The target is tRNA-intron lyase from Archaea.

Target sequence: MIGRIENGEIKIEGDMDELVEKGYGIKEGNYLKLKNYEALYLLFNGKIEIFDDKGNKIEKIEDFISKFLKEDPLLMIKYLIYRDIRSKGYVIREGYRFGNDFRVYERGKYDKKPAKYIIYGIFEGQVFNFGDLTELLRHTQALRKTLILAVVDRRTEVVYYTVSKLMV

Starting minibinder: MSKDEFEMKLVKDKKGYVYLRLYNLKTNAPLYFPIGQAKSDEEYEEIAKKAKEELKELGIDIDKVDLDEEEQ

Structure prediction before any mutation:
């Protein structure tokens, strides 16, 4: 399956039905537009090949990372969370508000039920105080979703914290 | 994800900084959310009361206040 970078956007051309069914990207007419961490995941799994804006195939995944990390400093943190959740069999998509949050569906329920969880990524050393937490809790409670905090340490391990038992 | 693997408490360090501590019981990993700094016991009581009230409005009832000194 072939992707192309156009104007900083990553677009899948051709038969995209499997990717759409599995909750990858946003369909725009005849193209599927991928987030940078979605494309990176599909590259690492050998599901897609990507051509740059000059028409050259990106042979090394490190070159893809270098290009998009400059544009999105949070790429690797978001990718690590995305990869980990996908490896557990969940559909995970872009969240609602902050660019570093995700909505996560129950296993087997994508396209059948709304997302059940909001995952909010925190990297080690990020400033995140009580007020930030309560604002996030208010947002997720208004959406009737379970908040999960994902802390990415410097060894690229992800530790999850949920507040579901304490909220209702 | 398990519901009974987390603990939430208010804690204060030796410098008077107040935190909400969220503790993952499976990994023994604490996560701290700074709330403020208390320069007196009266200020601590006000900070803690406000934090508990705000959490209670969110459906989180913390009845115990842990006053242990912790290094941060």
């Amino acid at each position: 399956m072939i992707g192309r970078i156009e104007n900083g956007e990553i677009k899948i051309e051709g038969d995209m039905d499997e990717l759409v069914e599995k909750g990858y990207g946003i369909k725009e007419g005849n193209y599927l537009k991928l987030k940078n961490y979605e494309a990176l995941y599909l590259l690492f799994n050998g599901k897609i090949e990507i051509f740059d804006d000059k028409g050259n195939k990106i042979e090394k995944i490190e070159d893809f990372i270098s290009k998009f990390l400059k544009e999105d400093p949070l790429l690797m943190i978001k990718y690590l969370i995305y990869r980990d959740i996908r490896s557990k069999g969940y559909v995970i998509r872009e969240g609602y508000r902050f660019g570093n949050d995700f909505r996560v569906y129950e296993r087997g329920k994508y396209d059948k039920k709304p997302a059940k969880y909001i995952i909010y990524g925190i990297f080690e050393g990020q400033v995140f105080n009580f007020g930030d937490l309560t604002e996030l809790l208010r947002h997720t409670q208004a959406l009737r979703k379970t908040l999960i905090l994902a802390v990415v340490d410097r060894r690229t391990e992800v530790v999850y914290y949920t507040v579901s038992k304490l909220m209702v | 994800m398990s519901k009974d693997e987390f603990e939430m408490k208010l804690v204060k360090d030796k410098k008077g900084y107040v935190y909400l501590r969220l503790y993952n019981l499976k990994t023994n990993a604490p996560l701290y959310f700074p709330i403020g700094q208390a320069k007196s016991d009266e200020e601590y009581e006000e900070i803690a009361k406000k934090a508990k009230e705000e959490l209670k409005e969110l459906g989180i009832d913390i009845d115990k206040v842990d006053l242990d000194e912790e290094e941060q």

Nothing here has been measured: every structure and every effect on binding is a prediction.

## Round 1

The swaps are K3E + F33I + L58F. Binder loop residue K3 has no steady contact, strand residue F33 lies against target F128, N129, F130, L133 and L149, and helix residue L58 meets target T134, L137 and R138.

The predicted binding call is a gain, and this becomes the parent sequence. F58 spreads across target T134, L137, R138 and Q141, I33 gives up L133 and L149, and E3 grazes K165. Binder E54 loses its salt bridge to target R138. Broader coverage of the target helix by the ring may outweigh those losses.

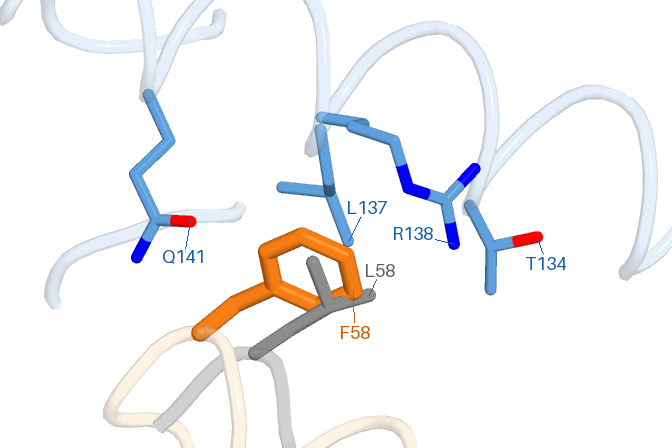
L58F beside target T134, L137, R138 and Q141, with the old side chain gray, the new one orange and the target's residues blue. In every panel, a dashed line is a polar contact in that particular model; the description keeps to bonds found in a majority of the models.

## Round 2

L20A + L31F + I35L alters the binder's sheet, where L20 and I35 touch target F130, and L31 rests on target V151 and Y161.

This variant is predicted to be less able to bind, so the parent stays. F31 additionally reaches target I122 and F128, and L35 keeps F130, but A20 only brushes it. Shrinking L20 may loosen the packing, or the new ring may fit awkwardly.

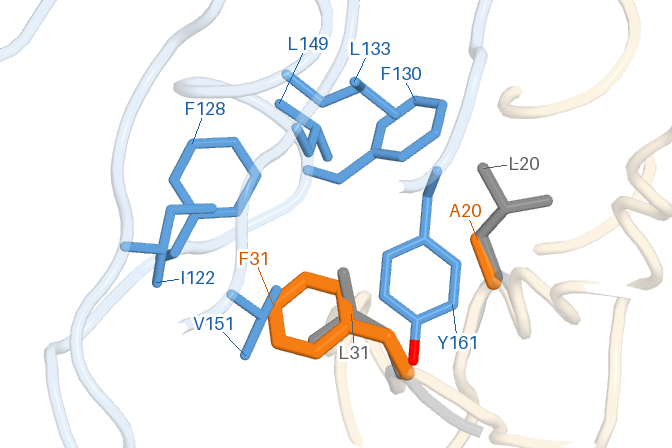
L31F and L20A with target I122, F128, F130, V151 and Y161.

## Round 3

Next is A51Y + F58S + I60G. On the binder's helix, A51 faces target F130 and F58 covers the T134 to Q141 stretch. Loop residue I60 touches target L137, V163 and S164.

Given these swaps, the binder is predicted to bind far worse, and they are dropped. No reliable bound arrangement emerges. Removing two large hydrophobic side chains while crowding F130 with tyrosine could explain that.

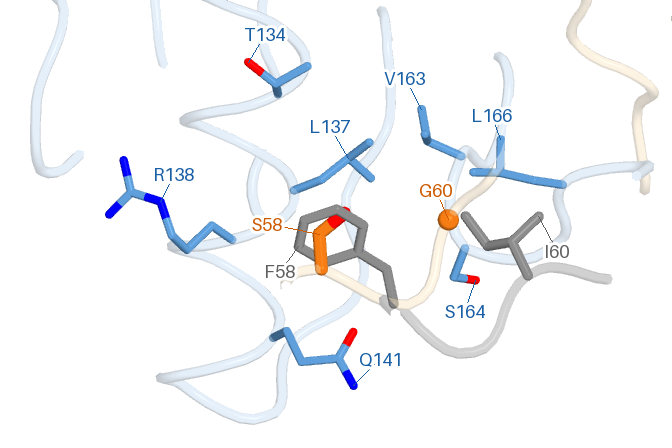
F58S and I60G with target T134, L137, R138, Q141 and V163.

## Round 4

In M1G + S2I + P30K, the binder's N-terminal M1 starts against target Y90, Y117 and I148, S2 has no lasting partner, and strand residue P30 skims target Y161.

The computed call is a gain, giving a new parent sequence. I2 takes over methionine's patch and also meets target K88 and Y160, while binder E3 hydrogen-bonds to target Y117. K30 replaces binder A29 in making a backbone hydrogen bond to target Y161. Isoleucine probably suits this aromatic patch, and replacing proline frees a backbone NH.

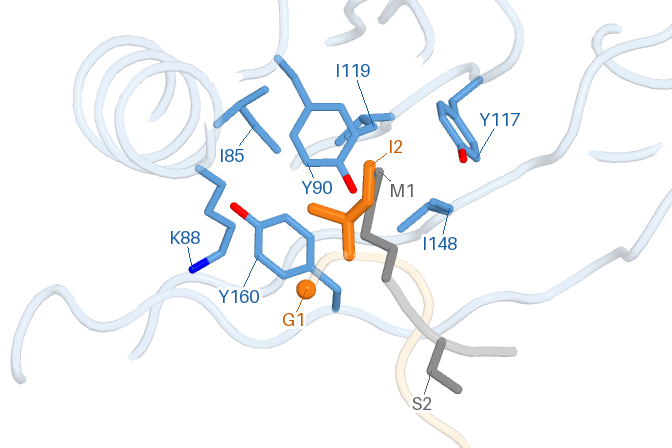
S2I and M1G near target K88, Y90, Y117, I148 and Y160, with the old binder laid onto the new pose.

## Round 5

The swaps are E3D + P34A + A51G. Binder E3 bonds to target Y117, strand residue P34 touches target N129 and pairs backbones with F130, and A51 sits against F130.

The variant is expected to be much less able to bind and is set aside. It cannot be placed on the target with confidence. Glycine may weaken the helix and leave a gap beside F130, while the shorter aspartate may fall short of Y117.

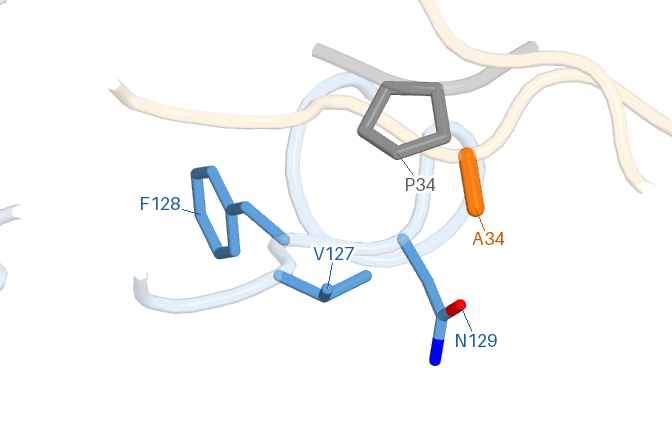
P34A with target V127, F128 and N129.

## Round 6

I2S + Y23E + E54V changes I2 in the target's tyrosine patch, strand residue Y23 at the fringe of target Y161, and helix residue E54 against target F130.

With these, the binder is predicted to bind worse, so the parent stands. E23 and V54 keep similar contacts, but S2 holds nothing steadily and binder E3 leaves target Y117. Losing the N-terminal hydrophobic anchor is the likeliest cause.

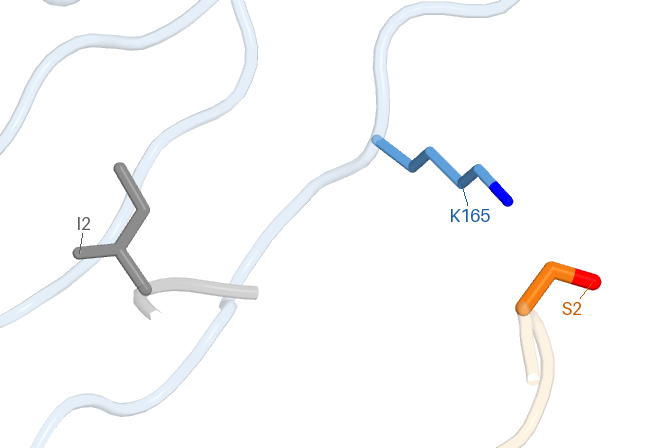
I2S with target K165, the old binder laid onto the new pose.

## Round 7

F6T + N28G + A29N concerns the binder's strands. F6 lies on target T162, N28 has no stable contact, and A29 touches target V159.

The modelled call is a gain, and the parent sequence takes all three. T6 contacts target Y161 and T162 and hydrogen-bonds to the T162 backbone, and binder D4 gains a backbone bond to T162. G28 and N29 behave like their predecessors. A small hydroxyl side chain plausibly suits this strand's exposed backbone better than a ring.

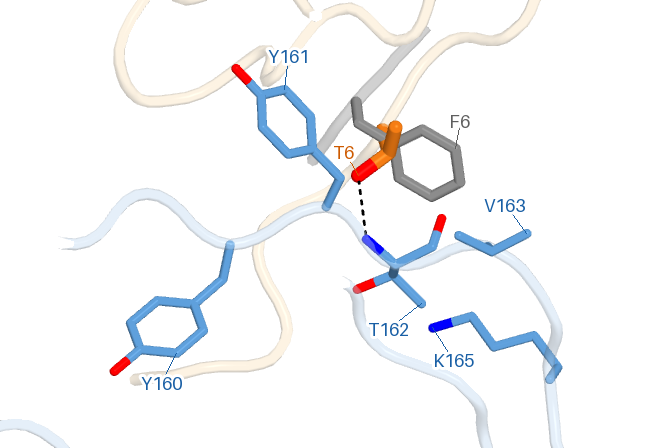
F6T with target Y160, Y161, T162 and V163.

## Round 8

For G1M + P34K + E54I, binder G1 only skirts target K88, Y90 and Y160, P34 pairs backbones with target F130, and E54 leans on that same residue.

The variant is expected to be about as able to bind, and the parent is retained. M1 stays peripheral, K34 preserves the backbone bond, and I54 still meets F130. A main-chain bond need not depend on proline, which may explain the tolerance.

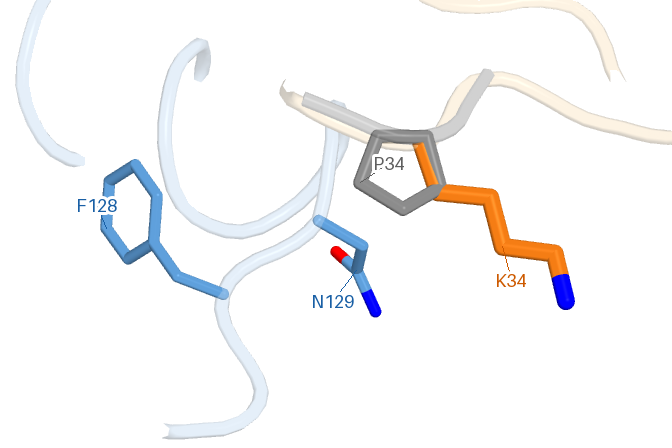
P34K with target F128 and N129.

## Round 9

The swaps are I2A + D4N + F58S. Binder I2 fills the tyrosine patch, loop residue D4 bonds through its backbone to target T162, and F58 covers the target helix.

So changed, the binder is expected to bind worse, and the parent stays. A2 and N4 have no persistent contacts, and S58 retains only target L137. The small replacements probably bury too little surface.

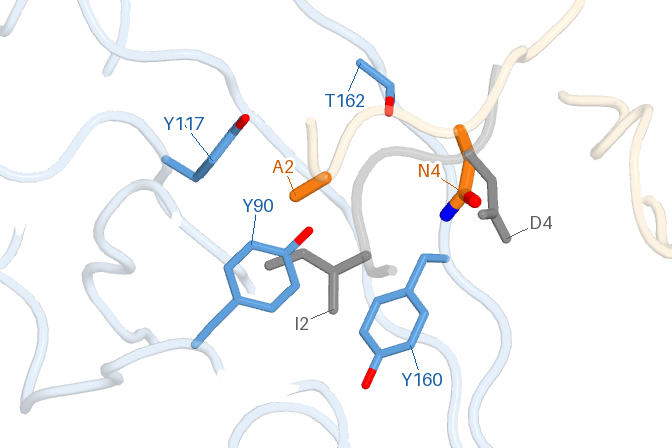
I2A and D4N near target Y90, Y117, Y160 and T162, with the old binder laid onto the new pose.

## Round 10

I2S + T6F + F58L restores starting residues in place of the binder's I2 in the tyrosine patch, T6 bonded to target T162, and F58 over target L137.

The predicted call is a loss, so none is kept. S2 disengages, and neither F6 nor binder D4 hydrogen-bonds to T162. L58 covers the same target residues as phenylalanine and adds a backbone bond to Q141, so the cost more likely comes from positions 2 and 6.

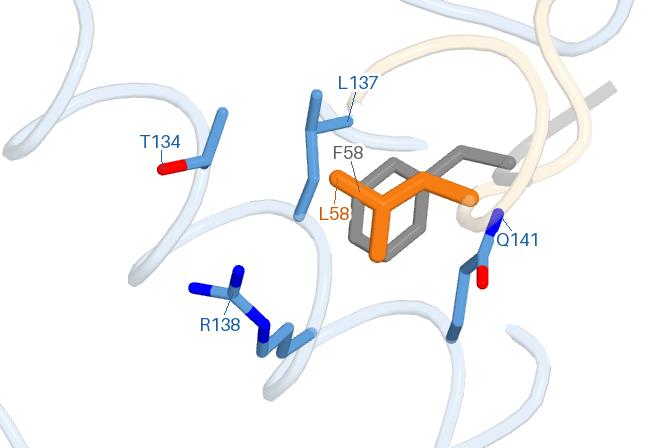
F58L with target T134, L137, R138 and Q141.

## Round 11

L20V + N29E + L31I falls within the binder's sheet. L20 grazes target F130 and L133, N29 touches target V159, and L31 sits on target V151 and Y161.

The variant is expected to bind about as well, leaving the parent in place. V20 meets F130, while E29 and I31 keep their predecessors' partners. Isoleucine seems to preserve the aliphatic packing, and losing binder D4's bond to target T162 brings no evident net penalty.

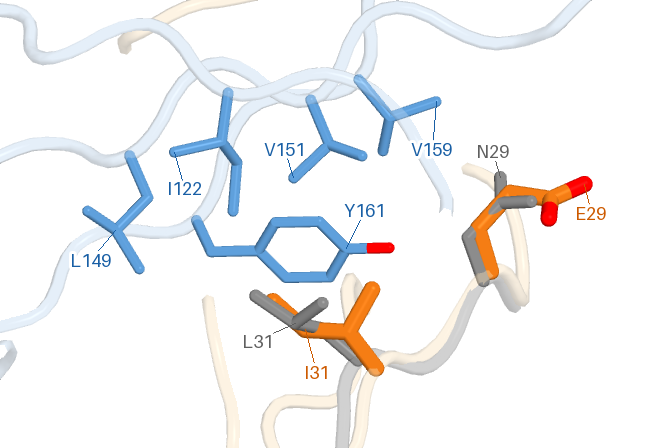
L31I and N29E with target V151, V159 and Y161.

## Round 12

In G1Q + T6L + L31N, binder G1 starts near target Y90, T6 bonds to the target's T162 backbone, and L31 covers target V151 and Y161.

With these swaps, binding is predicted to be far worse, and they are discarded. Q1 gains a backbone bond to Y90 and N31 a hydrogen bond to Y161, but N31 leaves V151, and L6 has no hydroxyl for T162. A polar amide at a hydrophobic site probably costs more than the new bonds return.

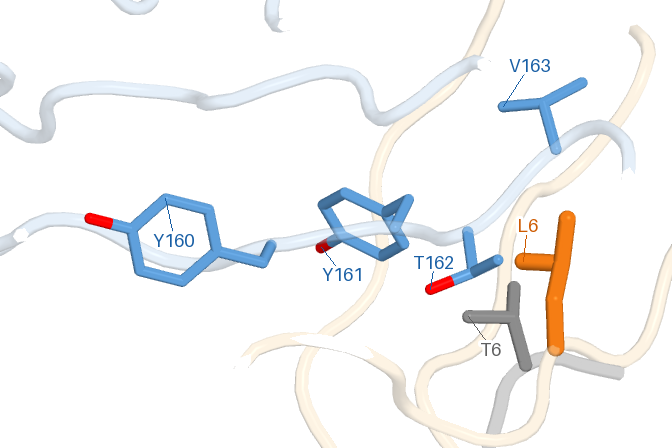
T6L with target Y160, Y161, T162 and V163.

## Round 13

The swaps are E3K + L22I + Y23Q. Binder E3 forms a salt bridge with target K116 and a hydrogen bond with Y117. In the sheet, L22 contacts target Y161 and Y23 brushes it.

The computed call is essentially no change, and the parent continues. K3 still lies on Y117 but loses both polar links, while I22 and Q23 keep the same contacts. Those links may be too exposed to water to contribute much.

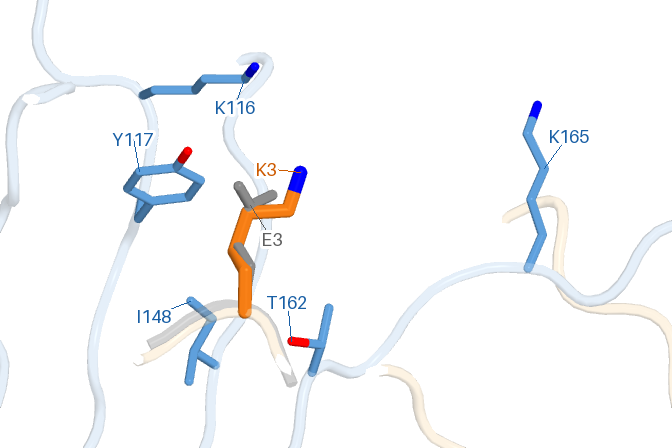
E3K with target K116 and Y117.

## Round 14

L31I + P34I + I35F changes the binder's third strand. L31 rests on target V151 and Y161, P34 pairs backbones with target F130, and I35 lies against F130.

The variant is predicted to be far less able to bind and is not kept. The complex has no dependable pose. Since L31I was tolerated in round 11, suspicion falls on a branched residue at 34 or a bulky ring at 35 crowding F130.

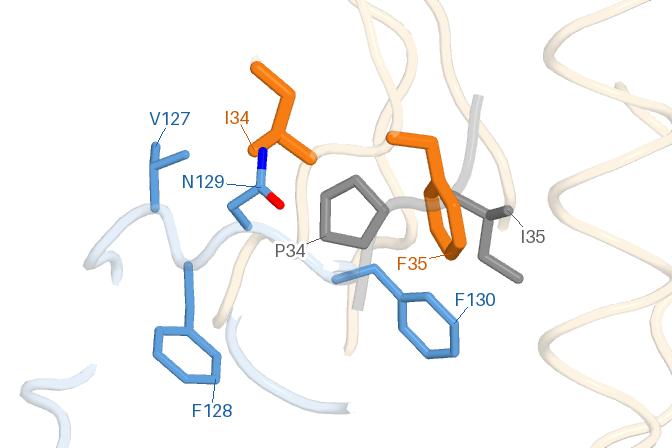
P34I and I35F with target F128, N129 and F130.

## Round 15

For I2L + N29R + L31I, binder I2 occupies the tyrosine patch, N29 touches target V159, and L31 meets target V151 and Y161.

Given these, the binder is expected to bind much as before, so the parent holds. L2 contacts target I85, Y90 and Y160, and I31 keeps its partners. R29 adds salt bridges to target E124 and D153. Their benefit may be small at the surface, or offset by the changes around position 2.

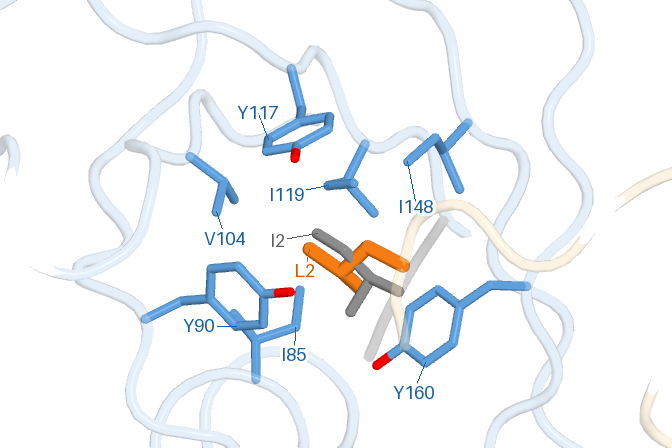
I2L with target I85, Y90, Y117, I148 and Y160.

## Round 16

The swaps are Y23F + N24F + I60F. Binder Y23 skims target Y161, its strand neighbor N24 touches target V159 and Y161 and bonds to the Y160 backbone, and I60 meets target L137 and V163.

The predicted call is a loss, and the parent stays. F60 extends to target S164 and K165, but F23 has no steady contact and F24 loses the backbone bond. Binder T6 and L22 also slip off Y161, suggesting that the ring at 24 disturbs the fit along this strand.

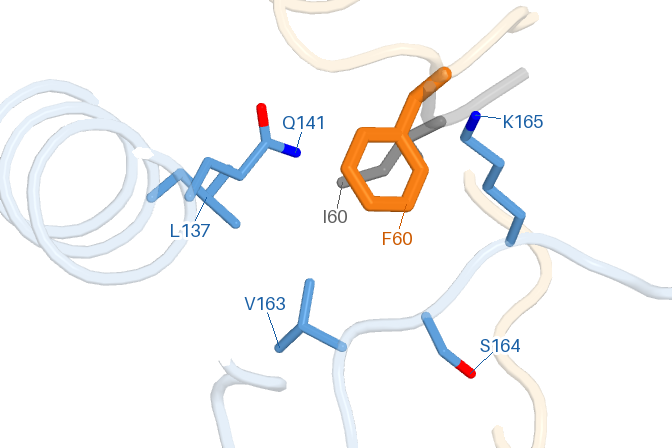
I60F with target L137, V163, S164 and K165.

## What the predictions favor

The best design is the round 7 sequence, predicted to bind far better than the start, with a confidently modelled interface.

Final minibinder: GIEDETEMKLVKDKKGYVYLRLYNLKTGNKLYIPIGQAKSDEEYEEIAKKAKEELKEFGIDIDKVDLDEEEQ

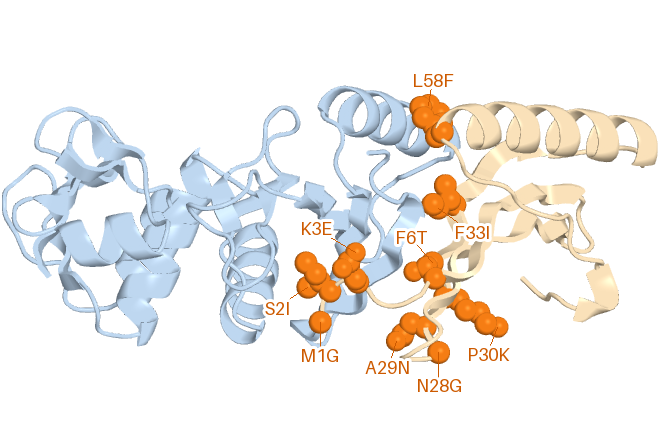
The final complex, target pale blue and binder pale orange, with side chains that differ from the start as orange spheres.

Because swaps always came in groups, each individual preference is an inference. The predictions favor isoleucine or leucine at binder position 2, against target Y90 and Y160, and at 31, over target V151 and Y161. Along the target's V159 to T162 strand, they favor the hydrogen-bonding side chains of binder T6 and N24, with backbone bonding from position 30.

Around target F130, the favored arrangement is aliphatic side chains at binder 33, 35 and 55, alanine at 51, and a backbone bond from 34. Large hydrophobic residues at binder 58 and 60, here phenylalanine and isoleucine, cover target L137 and its surroundings.

The models argue against small residues at 2 or 58, asparagine or phenylalanine at 31, hydrophobic replacements at 6 or 24, and new rings or a glycine beside F130. Binder positions 3 and 29 tolerate either charge, and salt bridges there bring no clear predicted advantage.